Sequence changes in a nanobody directed at a dinoflagellate rhodanese domain

The target was a rhodanese domain-containing protein from Dinophyceae.

Target sequence: MEVVSLPVSEPSVIKGLREPLVIDARDPNEVEGCKGGAALLSSINVPFNVDGQSQSERPTLAADFQAKLEAAGILPEDKSAAIVTHCGSGGRGGKAAQVLRGLGYANAHNGGSADKIRAAQG

Starting nanobody (VHH), numbered sequentially along the chain: EVQLVESGGGLVQAGGSLRLFCAASGFTFEDYNMAWLRQAPGKRREWVALIFSSGRTRYADSVKDRFTISRDNAKNTVSLQMNSLKPEDTAIYFCARADYFEGDLWGQGTQVTVSS

A model of the two together, with the target as the first chain:
């Protein structure tokens, strides 16, 4: 089943997050190429796509992403912890946030892009 | 005057250790997150480690389990203990004052060179 991307959160929501875990859902070459902005402070790159394949090409992407999160050992024990996700433009970031919400992380938000999150902090 | 001054850089053999220090002045140090970033030759500046005002820490994957960031709020210092150094750790290391997503003040940096 295809995961629906959450809309990009309002800037005030992003600014109000405390000690957020920052997940960069871009492909590694997009991080190197600064697509949507240079990497944010403390961000962890967990690509949403596998081998460049989108969700329509690989229906297991949401499950694969969950497995990557668990393998990375970065998920907070506290399910109320703030998490912000992003990619180049916000599509994959929103899917990543939705997967996290499905795991119980209700305070997971789509930040859109690195530059959008940077601008929201002000 | 608000400033950050890094020290402790130098030349070290691969597998060795080095400890960097950052002295902060001119602001309420304990209220801010602090970070170390680095810039290798020909590369963009990248984050290395973050310590929140709460004392919680975050690390880039490339340095996790090798580097340790710590702070001393009484002395207004941040340090970075770097163990098991590799040639790819060669860079100018910058101390930064930060919010959650971006540094807003940093010093001139200290050079770390790791020889093979």

All structures and binding effects reported here were predicted by computation, and none was measured.

1. The predicted effect of R58M, in CDR2, was weaker binding than in the starting design. Arg58 had hydrogen-bonded to the target backbone at Glu19 and Pro20 and rested against Leu21, whereas methionine touched only the target's Ile44. The binder's Arg56 gained a bond to the Glu19 backbone, but its Tyr100 and Arg44 lost contacts. Methionine cannot donate side-chain hydrogen bonds, which probably mattered beside this loop. The starting design remained the incumbent.

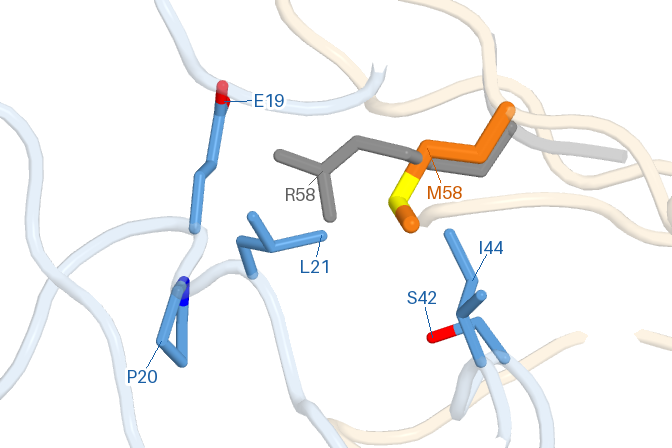
R58M near target residues Glu19, Pro20, Leu21 and Ile44, with the old side chain gray, the new one orange and the target's residues blue. Only one of the repeated predictions is pictured each time, with dashes for its possible hydrogen bonds; the discussion ignores those that don't recur across predictions.

2. F101Y with E102Y, both in CDR3, was predicted to bind far more loosely than the incumbent. Phe101 had occupied a largely nonpolar pocket formed by the target's Ile14, Pro20, Val22, Leu40, Val84, Ile117 and Gln121, and Glu102 had made a salt bridge with the target's Arg118. The candidate could not be placed reliably. A buried hydroxyl or the lost charge could each have been responsible.

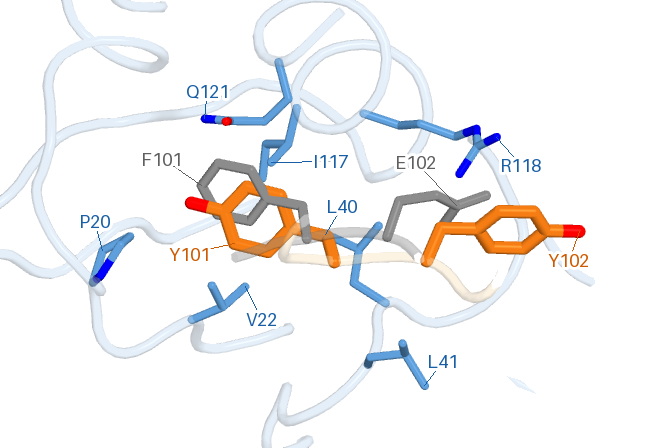
F101Y and E102Y with target residues Pro20, Val22, Ile117 and Arg118.

3. For the candidate carrying F52R and R58W in CDR2, modelled binding was far worse. Phe52 had lain against the target's Glu19, and Arg58 had bonded to the backbone of the same loop. No dependable complex emerged, so neither the new contacts nor the share of each change could be established.

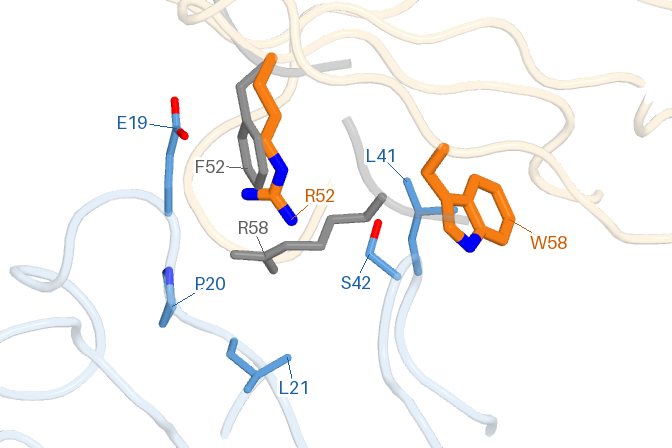
F52R and R58W with target residues Glu19, Pro20 and Leu21.

4. Y100L, in CDR3, was expected to strengthen binding. Tyrosine had lain along the target from Leu17 to Pro20, hydrogen-bonding to Arg18. Leucine instead settled against Lys15 and Pro20, and its backbone bonded to the target's Gln121. A smaller nonpolar side chain may have suited the proline ring and the hydrocarbon stem of the lysine, while letting CDR3 approach Gln121. This candidate became the incumbent.

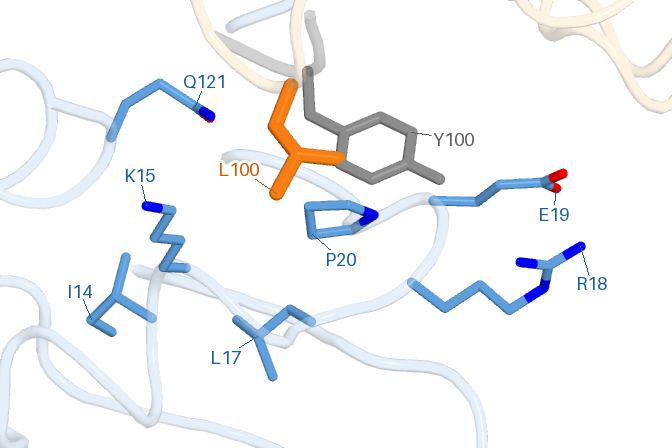
Y100L with target residues Lys15, Arg18, Pro20 and Gln121.

5. D99A with G103P, both in CDR3, was predicted to bind more tightly than the incumbent. Alanine kept the aspartate's contact with the target's Gln121, and proline, like glycine, only grazed Leu41. The new feature was a hydrogen bond from the backbone of the binder's Glu102 to Gln121. Proline may have stiffened the loop, or alanine may have removed an unhelpful charge, but neither was tested alone. Both were carried forward with Y100L.

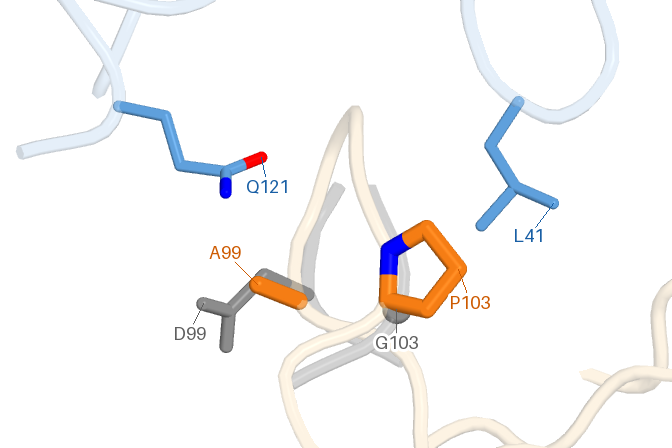
D99A and G103P with target residues Leu41 and Gln121.

6. With F52W in CDR2 and L100F in CDR3, the interface was computed to bind far worse. Tryptophan still lay against the target's Glu19. Phenylalanine touched Lys15 and Gln121 but lacked the leucine's contact with Pro20 and its backbone bond to Gln121. The visible losses were at position 100, although the tryptophan may also have contributed.

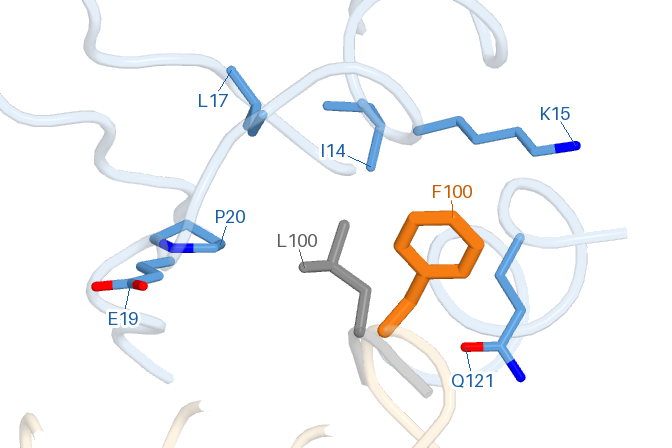
L100F with target residues Lys15, Pro20 and Gln121.

7. The expected consequence of F101L was much weaker binding. Leucine kept the backbone-to-backbone hydrogen bond with the target's Leu41 but lost the ring's contacts throughout the pocket, along with the bond to Gln121. The neighbouring Leu100 also came away from the target. New contacts with Leu41 from the binder's Ala35, Leu37 and Leu50 did not compensate. Nonpolar character alone was apparently insufficient without the size and shape of the phenyl ring.

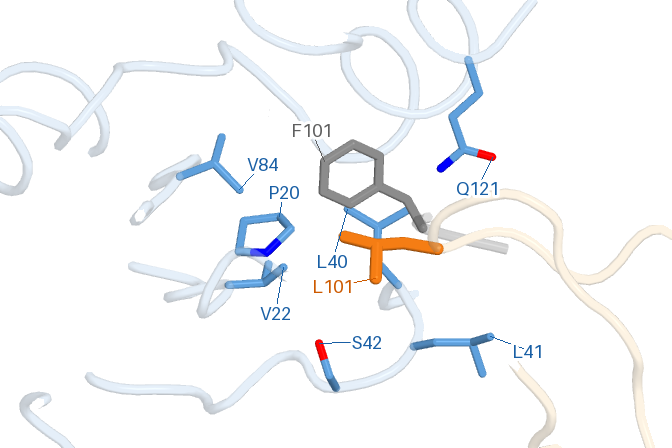
F101L with target residues Pro20, Val22, Leu41 and Val84.

8. F101R was predicted to be far looser than the incumbent. The model found no trustworthy placement for this candidate, so the arginine's contacts were unknown. A charged group would plausibly be costly to bury among the target's Ile14, Val22, Val84 and Ile117, where phenylalanine had sat.

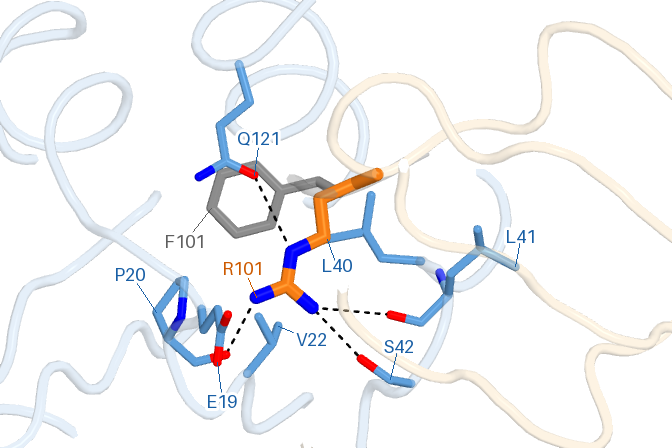
F101R with target residues Pro20, Val22 and Leu41.

9. For the E102N candidate, predicted binding was worse. Asparagine still touched the target's Arg118 and kept the backbone bond to Gln121, but as a neutral residue it could not form the salt bridge. With the other contacts preserved, the comparison suggested that the charge pair itself was valuable.

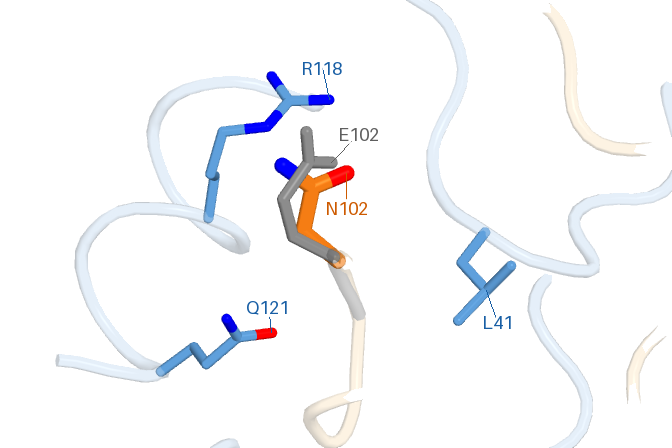
E102N with target residues Leu41, Arg118 and Gln121.

10. P103I was expected to weaken binding. Isoleucine made fuller contact with the target's Leu41 than proline had, yet in the binder's framework Arg44 lost touch with the target's Cys34, and Trp47 with Ser43. The added bulk may have shifted the nanobody, or the loop may have missed the restraint of proline.

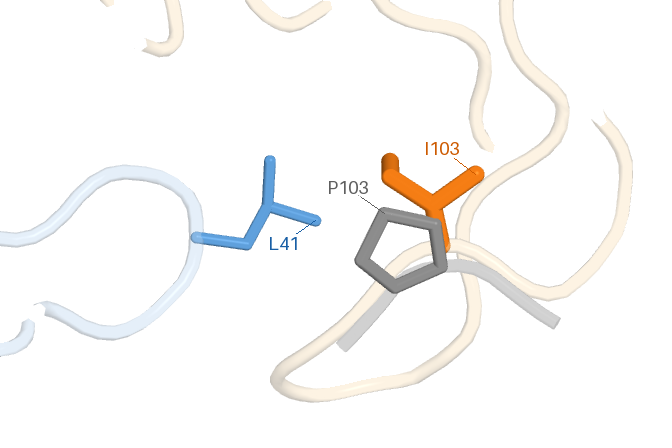
P103I with target residue Leu41.

11. R58F was computed to bind far more loosely than the incumbent. The ring lay against the target's Leu21 and Ser42 but could not replace the arginine's hydrogen bond to the Pro20 backbone. The binder's Arg56 also exchanged its salt bridge with Glu19 for a bond to that residue's backbone. As with methionine, nonpolar contact seemed a poor substitute for a hydrogen-bond donor.

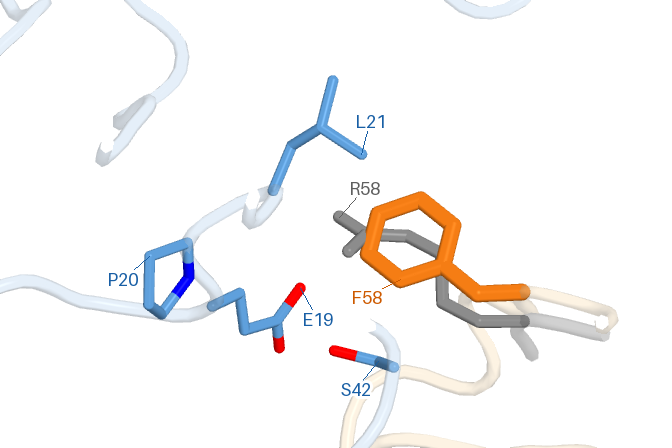
R58F with target residues Glu19, Pro20, Leu21 and Ser42.

12. With E102H, the modelled interface bound far worse. Histidine remained against the target's Arg118 without a salt bridge, and the backbone bonds to Gln121 from positions 100 and 102 both disappeared. The binder's Ala35 gained a contact with the target's Leu41. Disturbance of the CDR3 backbone, added to the lost charge, may explain why histidine cost more than asparagine.

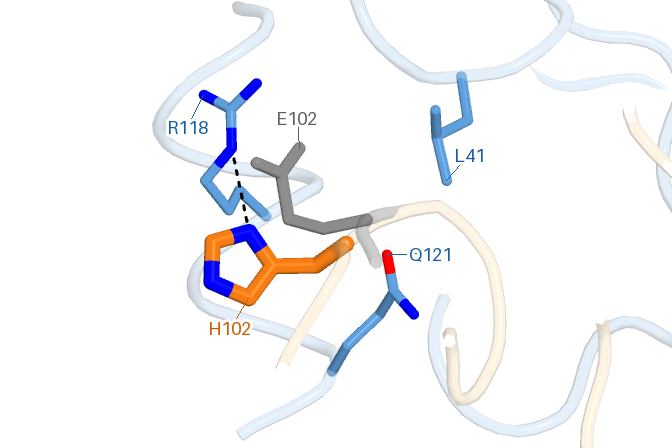
E102H with target residues Leu41, Arg118 and Gln121.

13. The predicted effect of L100R was a large loss of binding strength. Arginine hydrogen-bonded to the target backbone at Ile14, Lys15 and Leu17 and touched Lys15 and Gln121, but it left Pro20. Positions 100 and 102 lost their backbone bonds to Gln121, and Phe101 no longer reached the target's Val84. The new bonds apparently came at the expense of the seating of CDR3.

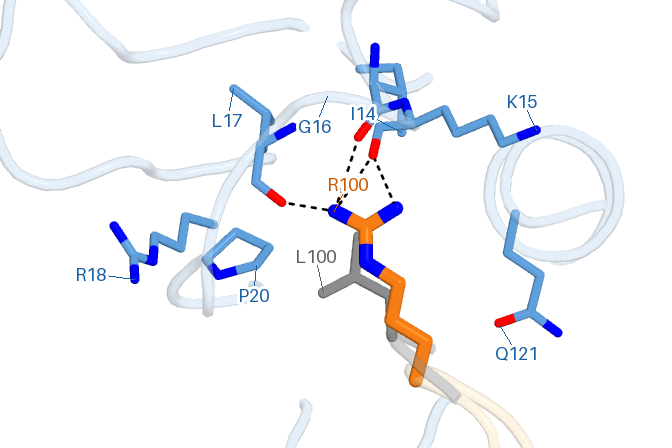
L100R with target residues Ile14, Lys15, Leu17 and Gln121.

14. L100K was predicted to be looser than the incumbent. Lysine bonded to the target backbone at Lys15 and Leu17 while keeping the Pro20 contact and its own backbone bond to Gln121. However, the leucine's nonpolar contact with Lys15 was lost, as was the bond from Glu102 to Gln121. This milder disruption was consistent with a smaller penalty than that of arginine.

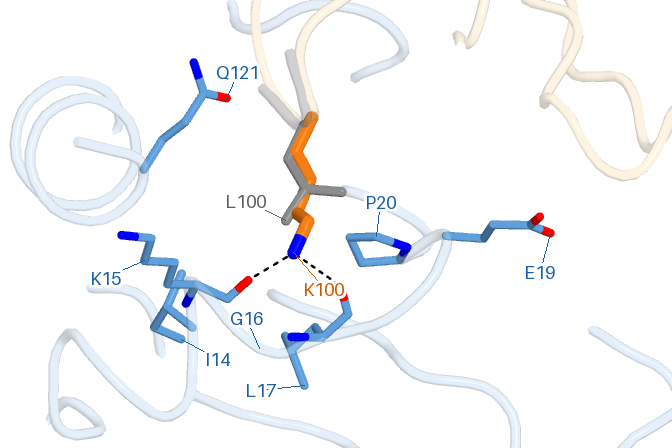
L100K with target residues Lys15, Leu17, Pro20 and Gln121.

15. For the F52V candidate, computed binding was far worse. Valine made no persistent contact with the target, whereas phenylalanine had covered Glu19. The binder's Ser54 lost its hydrogen bond to that glutamate, and Leu100 lost its bond to Gln121. The ring may therefore have held Glu19 in place for its polar partners, a role for which valine was too short.

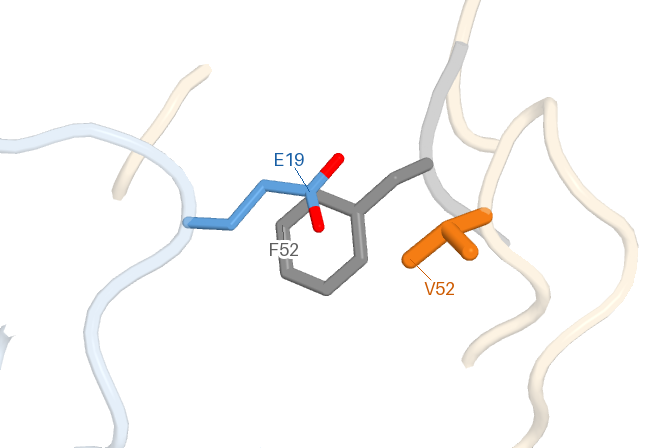
F52V with target residue Glu19.

16. L100F with P103Y was expected to weaken binding greatly. Aromatic rings replaced both the leucine beside the target's Lys15 and Pro20 and the proline near Leu41. The bound arrangement was too uncertain to interpret, so crowding of CDR3 remained only a possible explanation.

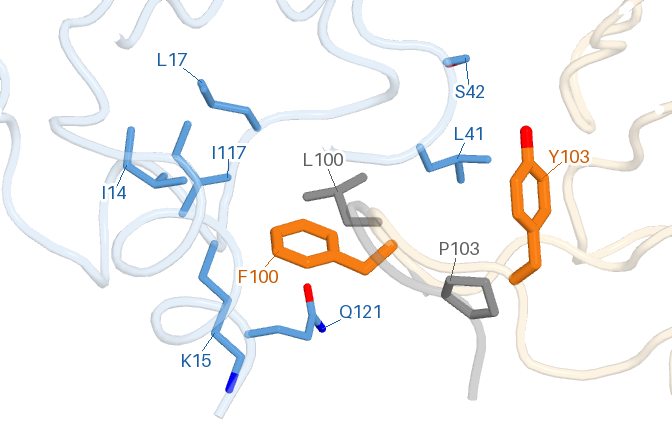
L100F and P103Y with target residues Lys15, Leu41 and Gln121.

17. L50F in CDR2 with E102D in CDR3 was predicted to bind far more loosely than the incumbent. Phenylalanine pressed against the target's Leu41 and Ser42, which leucine had only brushed. Aspartate kept the salt bridge with Arg118 but not the backbone bond to Gln121, and Leu100 lost its hold on the target. Contacts gained around the target's residues 40 to 42 did not offset this. Either the larger ring or the shorter acid could have displaced CDR3.

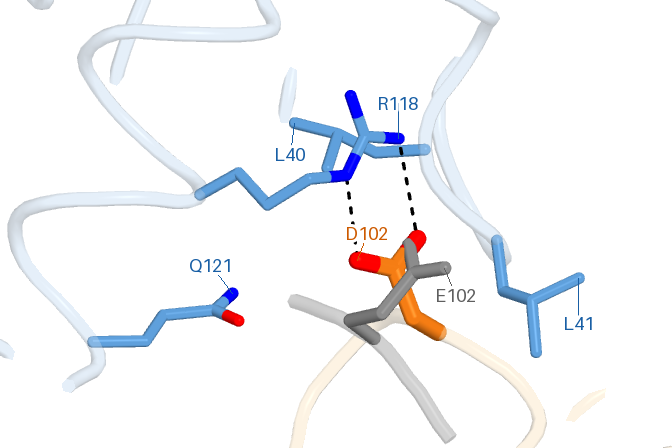
E102D with target residues Leu41, Arg118 and Gln121.

18. With L100Y and E102V, predicted binding was far worse, and no credible complex was obtained. The pair restored the original tyrosine and removed the charge facing the target's Arg118. Earlier comparisons had favored leucine and glutamate at these positions, so both changes may have contributed.

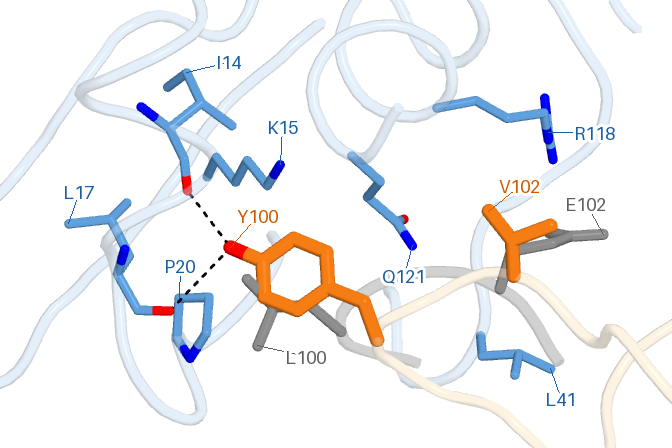
L100Y and E102V with target residues Lys15, Pro20 and Arg118.

19. The computed effect of R58M with L100Y was much weaker binding. Methionine touched the target's Leu21 and Ile44 but gave up the bond to the Pro20 backbone. Tyrosine bonded to the target backbone at Lys15 and Leu17 and lay against Lys15 and Gln121 rather than Pro20. The backbone bonds from positions 100 and 102 to Gln121 were lost, and Phe101 left the target's Ile14. Each residue had already been the less favorable choice in a single comparison.

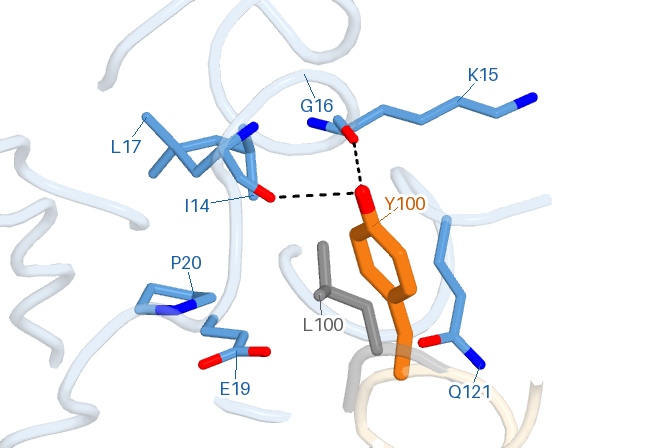
L100Y with target residues Lys15, Leu17, Pro20 and Gln121.

The best design overall was candidate 5, which carried D99A, Y100L and G103P. It was predicted to bind far better than the starting nanobody, and its interface was modelled with confidence.

Final sequence: EVQLVESGGGLVQAGGSLRLFCAASGFTFEDYNMAWLRQAPGKRREWVALIFSSGRTRYADSVKDRFTISRDNAKNTVSLQMNSLKPEDTAIYFCARAALFEPDLWGQGTQVTVSS

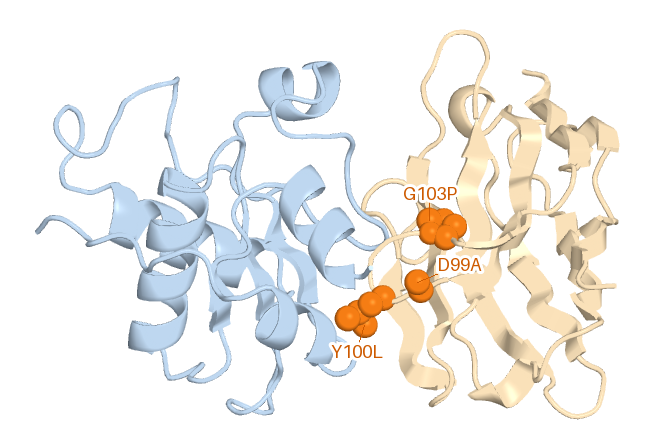
The whole final complex, with the target pale blue, the binder pale orange and the side chains that differ from the start as orange spheres.

The predictions favored a binder anchored by CDR3, with phenylalanine at position 101 filling the target's pocket of Ile14, Pro20, Val22, Val84 and Ile117. Beside it they favored a compact, nonpolar leucine at 100 against Lys15 and Pro20, and glutamate at 102 paired with Arg118. Alanine at 99 and proline at 103 were favored as a pair, in a loop whose backbone bonded to the target's Gln121 and Leu41.

In CDR2, the preferred arrangement surrounded the target's Glu19 with Phe52, Ser54 and Arg56, while Arg58 donated a hydrogen bond to the Pro20 backbone. The framework residues Arg44 and Trp47 bonded to the target backbone at Glu32 and Ser43, respectively, but were never varied.

The predictions argued against a smaller or charged residue at 101, a long basic or aromatic one at 100, loss of the acid at 102, a small side chain at 52 and a nonpolar one at 58. Extra contact with the target's Leu41, or with its backbone near Lys15, did not improve predicted binding when existing contacts were given up in exchange.